# Mutating a minibinder against KorA

The target was the transcriptional regulator KorA from Alcaligenaceae.

Target sequence: MTDQQFDLITGLLRMTSGPILTAARLVLVAGERQADAAREAGCRPNHLARAVAQINDAHDKIKQAYKIA

Starting binder sequence: GKKKAKRRLMSAAERRAYKRLVMRLGLLYIRILEREEGVILSPKEIVEKVMEIYRIMKELIERAAEAAEDEEDAEIIEFGDDEMTEEEAAEVLA

Predicted complex (target, then binder):
Amino acid sequence: MTDQQFDLITGLLRMTSGPILTAARLVLVAGERQADAAREAGCRPNHLARAVAQINDAHDKIKQAYKIA
Amino acid sequence: GKKKAKRRLMSAAERRAYKRLVMRLGLLYIRILEREEGVILSPKEIVEKVMEIYRIMKELIERAAEAAEDEEDAEIIEFGDDEMTEEEAAEVLA
Repeated sequence: MTDQQFDLITGLLRMTSGPILTAARLVLVAGERQADAAREAGCRPNHLARAVAQINDAHDKIKQAYKIA
Repeated sequence: GKKKAKRRLMSAAERRAYKRLVMRLGLLYIRILEREEGVILSPKEIVEKVMEIYRIMKELIERAAEAAEDEEDAEIIEFGDDEMTEEEAAEVLA
């Protein structure tokens, strides 16, 4: 996903954790591995995994809603 | 668990603020999708998609809050039966 899409989705989700958002951007936009991103940003790997899943789920659902109707 | 998250219903002001956020960010997201797919939505379709994005985000946020219920000091904010109305979503066209 693009940086713009990441910003819109995380804004809609009202995510506020700086380290988690930093790591999630490294994964979803820059393509880093989750373990590396979590270490780099200083967040727990399981919290990062949950955030990445939530962001991807929102992205997919909005795209599905757009395309279906 | 021993300690559970505190549940709180969103205030009217918080709901209005979030609806404005969805209108602004949701519209921008729709415009990105239009560009990517090469499709232009009618004003009515845009209103319908903004309403649907609100419904999607409400469900996802409430589901995420349920998953975090075991976290210490977590506060779960609930939407209740709130929906974005067609009249509210139409404000994106203004």

All structures and changes in binding described here were computed, and none was checked by experiment.

## The two helices facing KorA

The first design, Leu25→Ser + Leu41→Trp + Ile56→Tyr, was predicted to bind far worse than the starting binder, which remained the baseline, the best design so far. In the binder, Leu25 on helix 1 had rested against target Leu8, Gly11 and Leu12, loop residue Leu41 against target Tyr66, and Ile56 on helix 2 against target Lys61 and Ile62. The mutant could not be placed reliably on KorA. Disturbing three hydrophobic contacts at once may have been too much, but no single mutation could be blamed.

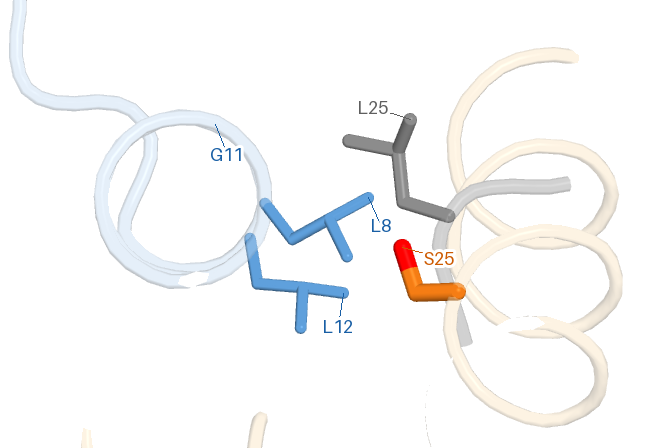
Binder Leu25→Ser, with the old side chain in gray, the new one in orange, and target Leu8, Gly11 and Leu12 in blue. The close-ups each come from a single predicted structure, whose polar contacts are dashed; the text counts only contacts that most of the models share.

With Ile32→Tyr + Leu41→Ile, the modelled interaction got weaker. Binder Ile32 had lain against target Gln4 and Gln5, whereas the tyrosine found no lasting partner. The isoleucine at position 41 still met target Tyr66. The binder also shifted, separating its Tyr29 from target Leu8 and its Tyr18 from target Arg14, so the cost may have been spread along helix 1.

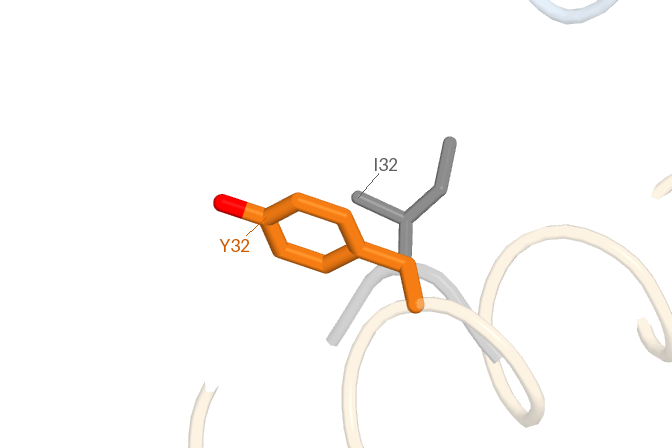
Binder Ile32→Tyr, with the old binder overlaid on the new pose and no target residue near enough to draw.

Tyr18→Asp + Ile32→Tyr + Ile61→Glu gave a large predicted loss. Both new acids formed salt bridges with target Arg14, and this time binder Tyr32 kept the contacts with target Gln4 and Gln5 and hydrogen-bonded to Thr2. However, binder position 18 lost its hydrogen bond to the backbone of target Leu12, and position 61 no longer covered target Leu13. The salt bridges probably repaid little of this, since charged groups must shed water to pair.

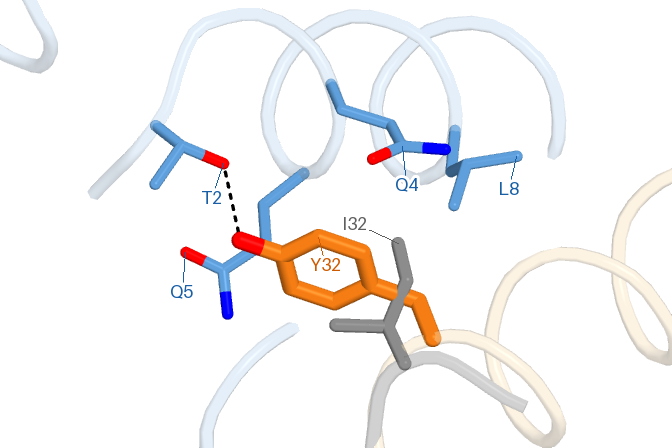
Binder Ile32→Tyr beside target Thr2, Gln4, Gln5 and Leu8.

The design carrying Glu34→Gln + Met57→Leu was inferior by the score. Binder residue 34 lost its contact with target Tyr66. On helix 2, Met57 had reached both Leu12 and Leu13 of KorA, while leucine reached only Leu12. A flexible, unbranched methionine may fit this patch better, although its effect was not separated from that of the other mutation.

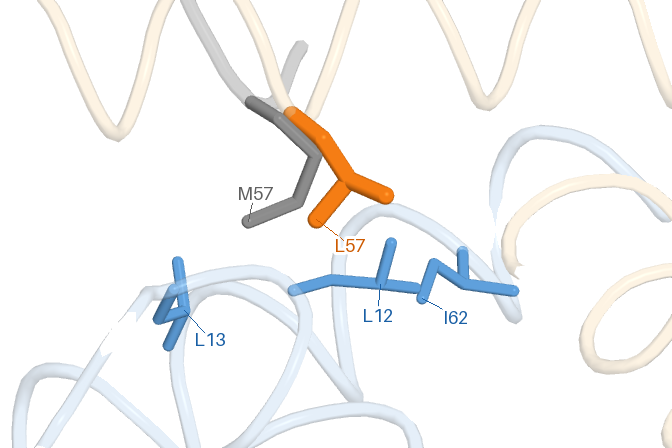
Binder Met57→Leu with target Leu12, Leu13 and Ile62.

Leu25→Phe + Leu41→Trp + Ile56→Gln made the modelled interaction far weaker. No dependable pose emerged, so the fate of the old contacts around target Leu12, Tyr66 and Ile62 could not be traced. Crowding by the two aromatic rings and a polar amide at a hydrophobic site were both plausible causes.

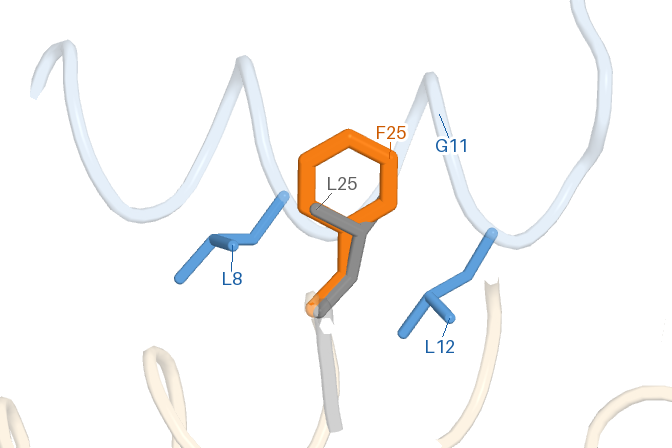
Binder Leu25→Phe with target Leu8, Gly11 and Leu12.

Ala64→Gln left predicted binding about the same and was not kept. The alanine, on binder helix 2, had only grazed target Gln54, and the longer glutamine settled against it. A closer contact between polar side chains can be worth little when water serves both equally well.

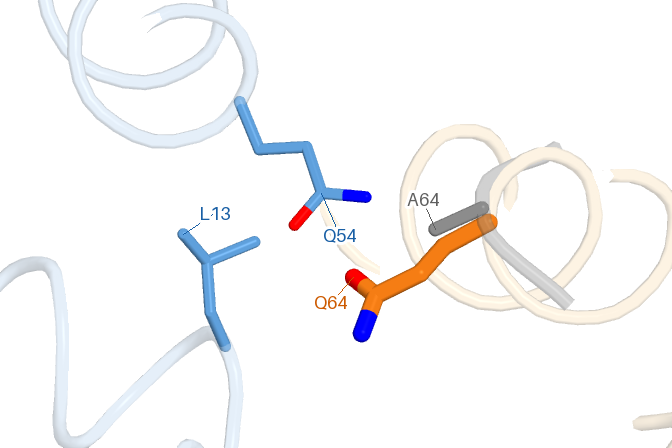
Binder Ala64→Gln near target Leu13 and Gln54.

Leu33→Ile + Ile56→Gln was far inferior by the score. Binder residue 33 still touched target Tyr66, but Gln56 retained only target Lys61 and gave up Ile62. That contact had also disappeared in the preceding design without an overall penalty, so its loss was an incomplete explanation. The polarity of glutamine, or the branching of isoleucine close to the helix backbone, may have mattered more.

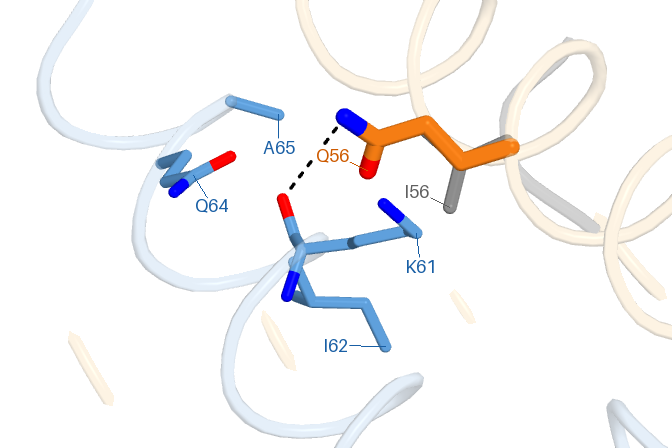
Binder Ile56→Gln with target Lys61, Ile62, Gln64 and Ala65.

## Helix 1 along target Leu8, Leu12 and Tyr66

Leu25→Val, made alone, was predicted to bind worse. Valine stayed against target Leu8 and Leu12 but no longer reached Gly11. Farther along the helix, binder Tyr29 and Glu36 both lost contact with target Gln5. Valine branches at its first side-chain carbon and is a relatively poor helix former, which may have altered how helix 1 sat.

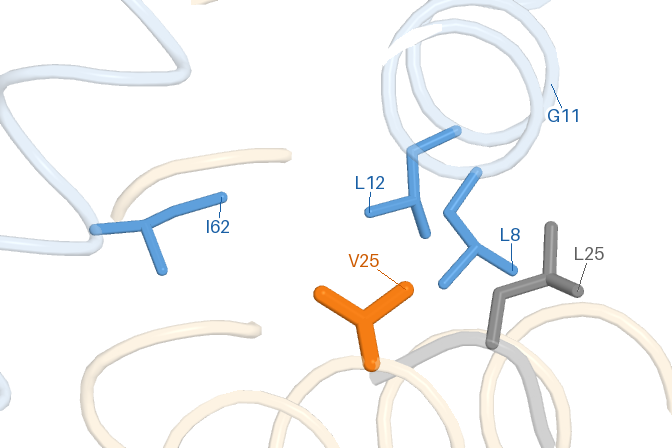
Binder Leu25→Val among target Leu8, Gly11, Leu12 and Ile62.

Leu28→Ala + Lys44→Ser + Val92→Ala produced a predicted gain and became the baseline. Binder Ala28 still touched target Leu8, as the leucine had, while positions 44 and 92 had no stable target contact before or after. The backbone of binder Val39 gained a hydrogen bond to target Tyr66, and binder Lys49 came against target Ala65. A smaller residue 28 may have let the binder settle differently, but the credit belonged to the three mutations together.

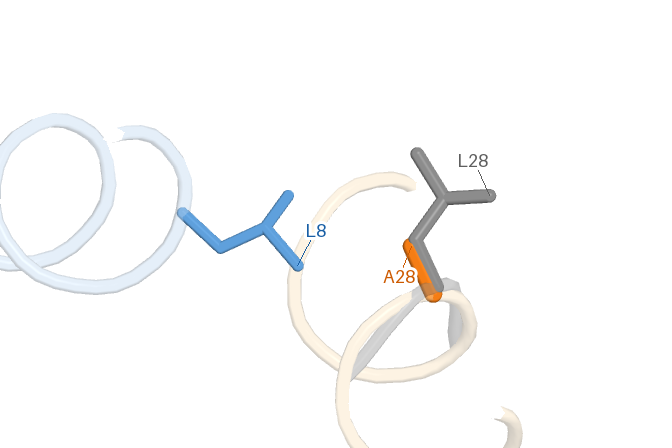
Binder Leu28→Ala next to target Leu8.

When Glu34→Gln was made on this baseline, the modelled interaction got weaker. Glutamate and glutamine both lay against target Tyr66, and nothing else changed, so the contacts did not explain the result. Because the two side chains are similar in shape, the negative charge may have been useful.

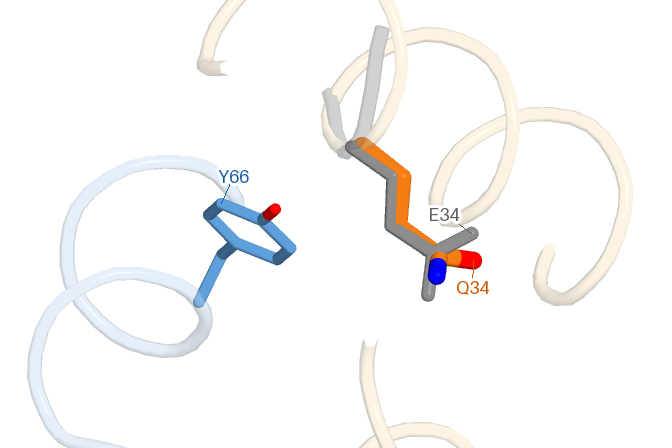
Binder Glu34→Gln beside target Tyr66.

Leu33→Phe + Ala68→Leu was predicted to bind far worse. Phenylalanine met the same target residues as leucine, Lys63 and Tyr66, while binder loop residue 68 went from no stable contact to brushing target Arg50. The backbone hydrogen bond from binder Val39 to target Tyr66 disappeared. One reading is that the rigid ring fitted poorly beside that tyrosine, though Leu68 may have contributed.

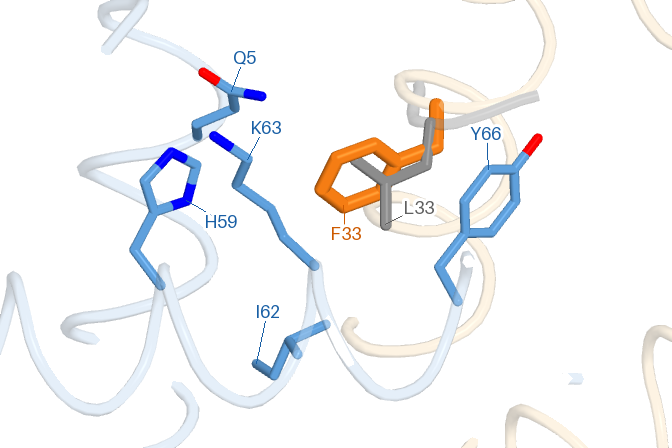
Binder Leu33→Phe with target Gln5, His59, Ile62, Lys63 and Tyr66.

Leu25→Ala was superior by the score and was carried forward. Alanine gave up target Leu8 and Gly11 and kept only Leu12, but binder Tyr18 and Leu21 now also closed around that leucine. A small residue that favors helices may have allowed its neighbors to approach. Valine had not helped here, so shape probably mattered as well as size, although it had been tested on a baseline that still had Leu28.

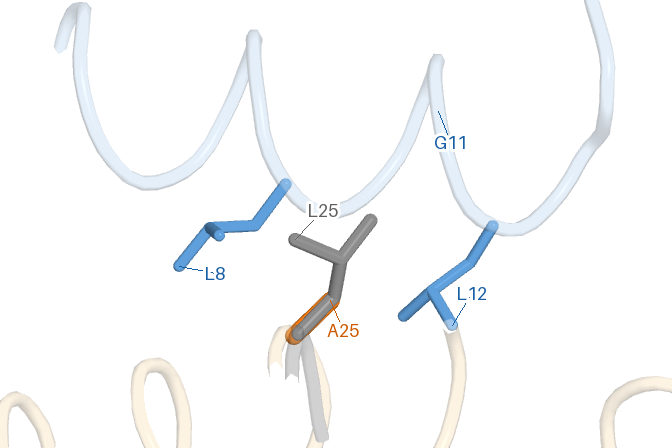
Binder Leu25→Ala facing target Leu8, Gly11 and Leu12.

Tyr29→Phe + Glu36→Gln + Glu37→Asp came out about level by the score, and the baseline stood. Binder Phe29 lost the hydrogen bond to target His59 but lay against it, and kept target Gln5, Leu8, Ile9 and Ile62. Binder residue 36 remained marginal, while Asp37 added a hydrogen bond to target Tyr66. The ring at position 29 thus seemed more important than its hydroxyl, unless the other mutations masked a loss.

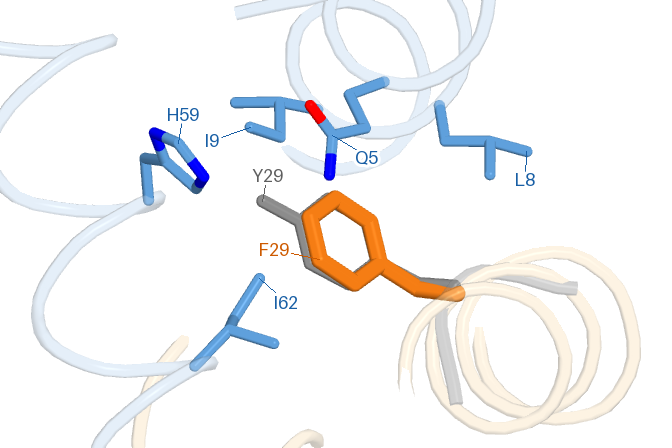
Binder Tyr29→Phe among target Gln5, Leu8, Ile9, His59 and Ile62.

## The loops and the surface around target Tyr66

Leu41→Ala + Glu71→Arg brought a predicted loss. Shortening binder residue 41 removed its contact with target Tyr66. In another loop, binder Glu71 had formed a salt bridge with target Arg50, and arginine put a positive charge beside that same positive partner. Lost packing, charge repulsion or both could have been responsible.

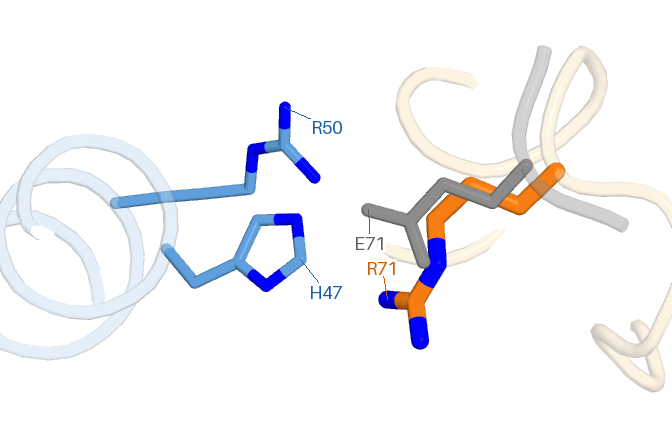
Binder Glu71→Arg near target His47 and Arg50.

After Glu34→Asp + Glu36→Pro, the modelled interaction was far weaker. Both glutamates had made only glancing contacts in this baseline, and neither replacement held on to KorA. Around target Tyr66, however, binder Leu33, Glu37 and Val39 gave way to Gly26, Ile30 and Ile53. Proline cannot donate a helical backbone hydrogen bond and aspartate also suits helices poorly, so the end of helix 1 may have been distorted.

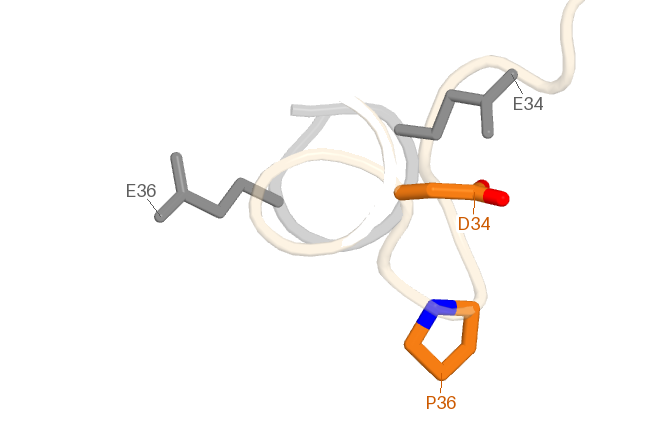
Binder Glu34→Asp + Glu36→Pro, with the old binder overlaid on the new pose and no target residue within drawing range.

Val39→Ile + Lys49→Val was predicted to bind better and became the baseline. Binder Ile39 preserved the backbone hydrogen bond to target Tyr66. Val49 lost the lysine's hydrogen bond to the backbone of target Ala65 but still rested on Ala65 and Tyr66. Along helix 2, binder Glu45, Glu52 and Met57 gained contacts with target Ala69, Ala65 and Ala58, respectively. A compact nonpolar residue may suit this alanine-rich face, though neither mutation was tested alone.

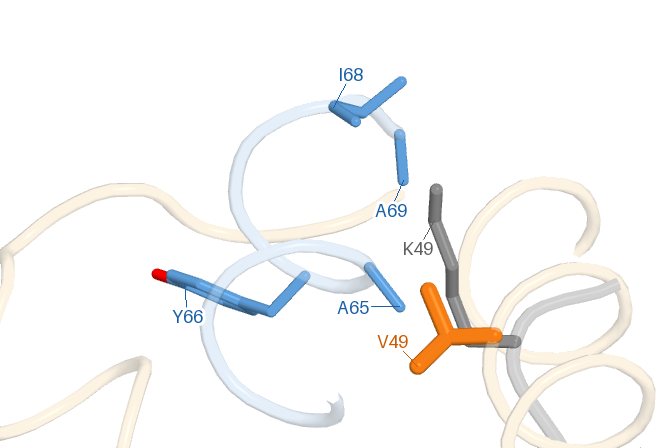
Binder Lys49→Val with target Ala65, Tyr66, Ile68 and Ala69.

Glu36→Phe made no appreciable difference to predicted binding and was not adopted. In this baseline the glutamate hydrogen-bonded to target Gln5, whereas phenylalanine leaned on target Thr2. The even trade between such different side chains suggested a tolerant position at the edge of the interface.

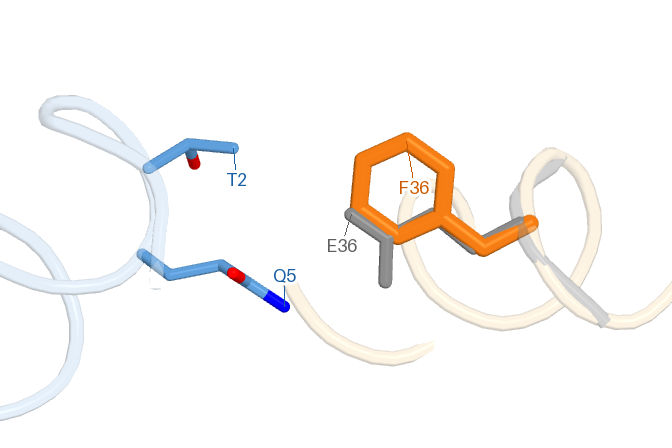
Binder Glu36→Phe beside target Thr2 and Gln5.

Val22→Leu + Leu33→Met + Ile56→Arg led to a large predicted loss. Binder residues 22 and 33 kept their partners. Arg56 stayed against target Lys61 but exchanged contact with Ile62 for a hydrogen bond to target Gln64, and neighboring binder Met57 came away from target Leu12 and Leu13. A long, charged side chain may have disrupted this hydrophobic patch, although the other mutations could have shared the blame.

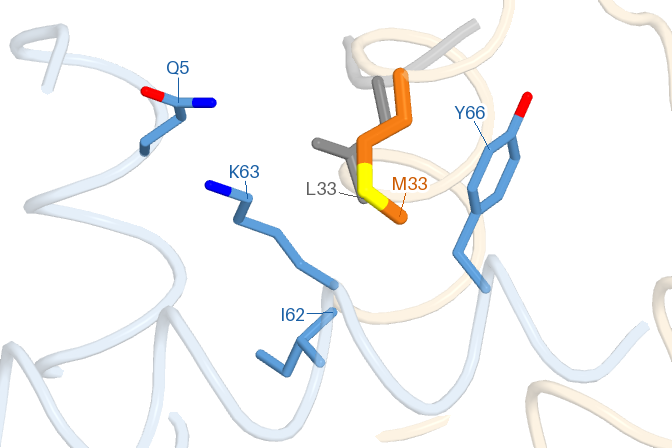
Binder Leu33→Met with target Gln5, Ile62, Lys63 and Tyr66.

## The interface as a whole

The best design carried Leu25→Ala + Leu28→Ala + Val39→Ile + Lys44→Ser + Lys49→Val + Val92→Ala. It was predicted to bind far better than the starting binder, and its interface was modelled with confidence.

Final binder sequence: GKKKAKRRLMSAAERRAYKRLVMRAGLAYIRILEREEGIILSPSEIVEVVMEIYRIMKELIERAAEAAEDEEDAEIIEFGDDEMTEEEAAEALA

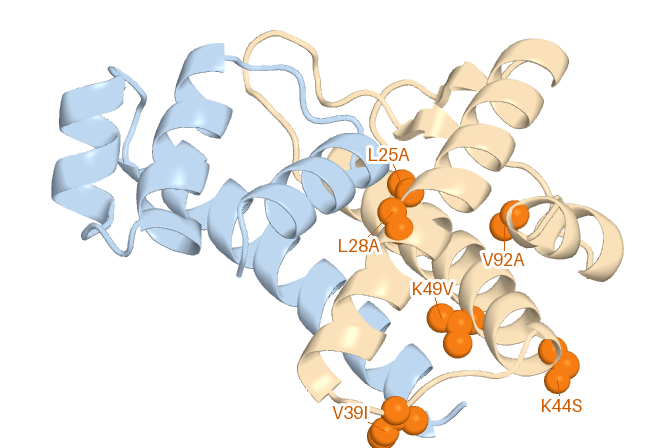
The whole final complex, with KorA in pale blue, the binder in pale orange and side chains that differ from the start as orange spheres.

The predictions favored a largely hydrophobic binder face covering two regions of KorA. At target Leu8, Leu12 and Leu13, they favored alanine at binder position 25, and possibly 28, surrounded by the larger Tyr18, Leu21, Val22, Met57 and Ile61. An aromatic ring at binder position 29 linked this region to target Ile62.

Along target Ile62, Ala65 and Tyr66, the preferred binder residues were aliphatic: Leu33, Leu41, Val49, Ile53 and Ile56, supported by a backbone hydrogen bond from Ile39. Much of this evidence came from combined mutations, and Ile53 was never varied. The predictions also favored retaining binder Glu34 and, less certainly, Glu71 opposite target Arg50.

Changes to avoid, by the same predictions, included valine at binder position 25 and the combinations that put acids at 18 and 61 or proline at 36. Every design that replaced binder Leu33 or Ile56 showed a large predicted loss, though always alongside other mutations. Overall, compact side chains that appeared to let the helices sit closely against KorA fared better than added bulk or new salt bridges.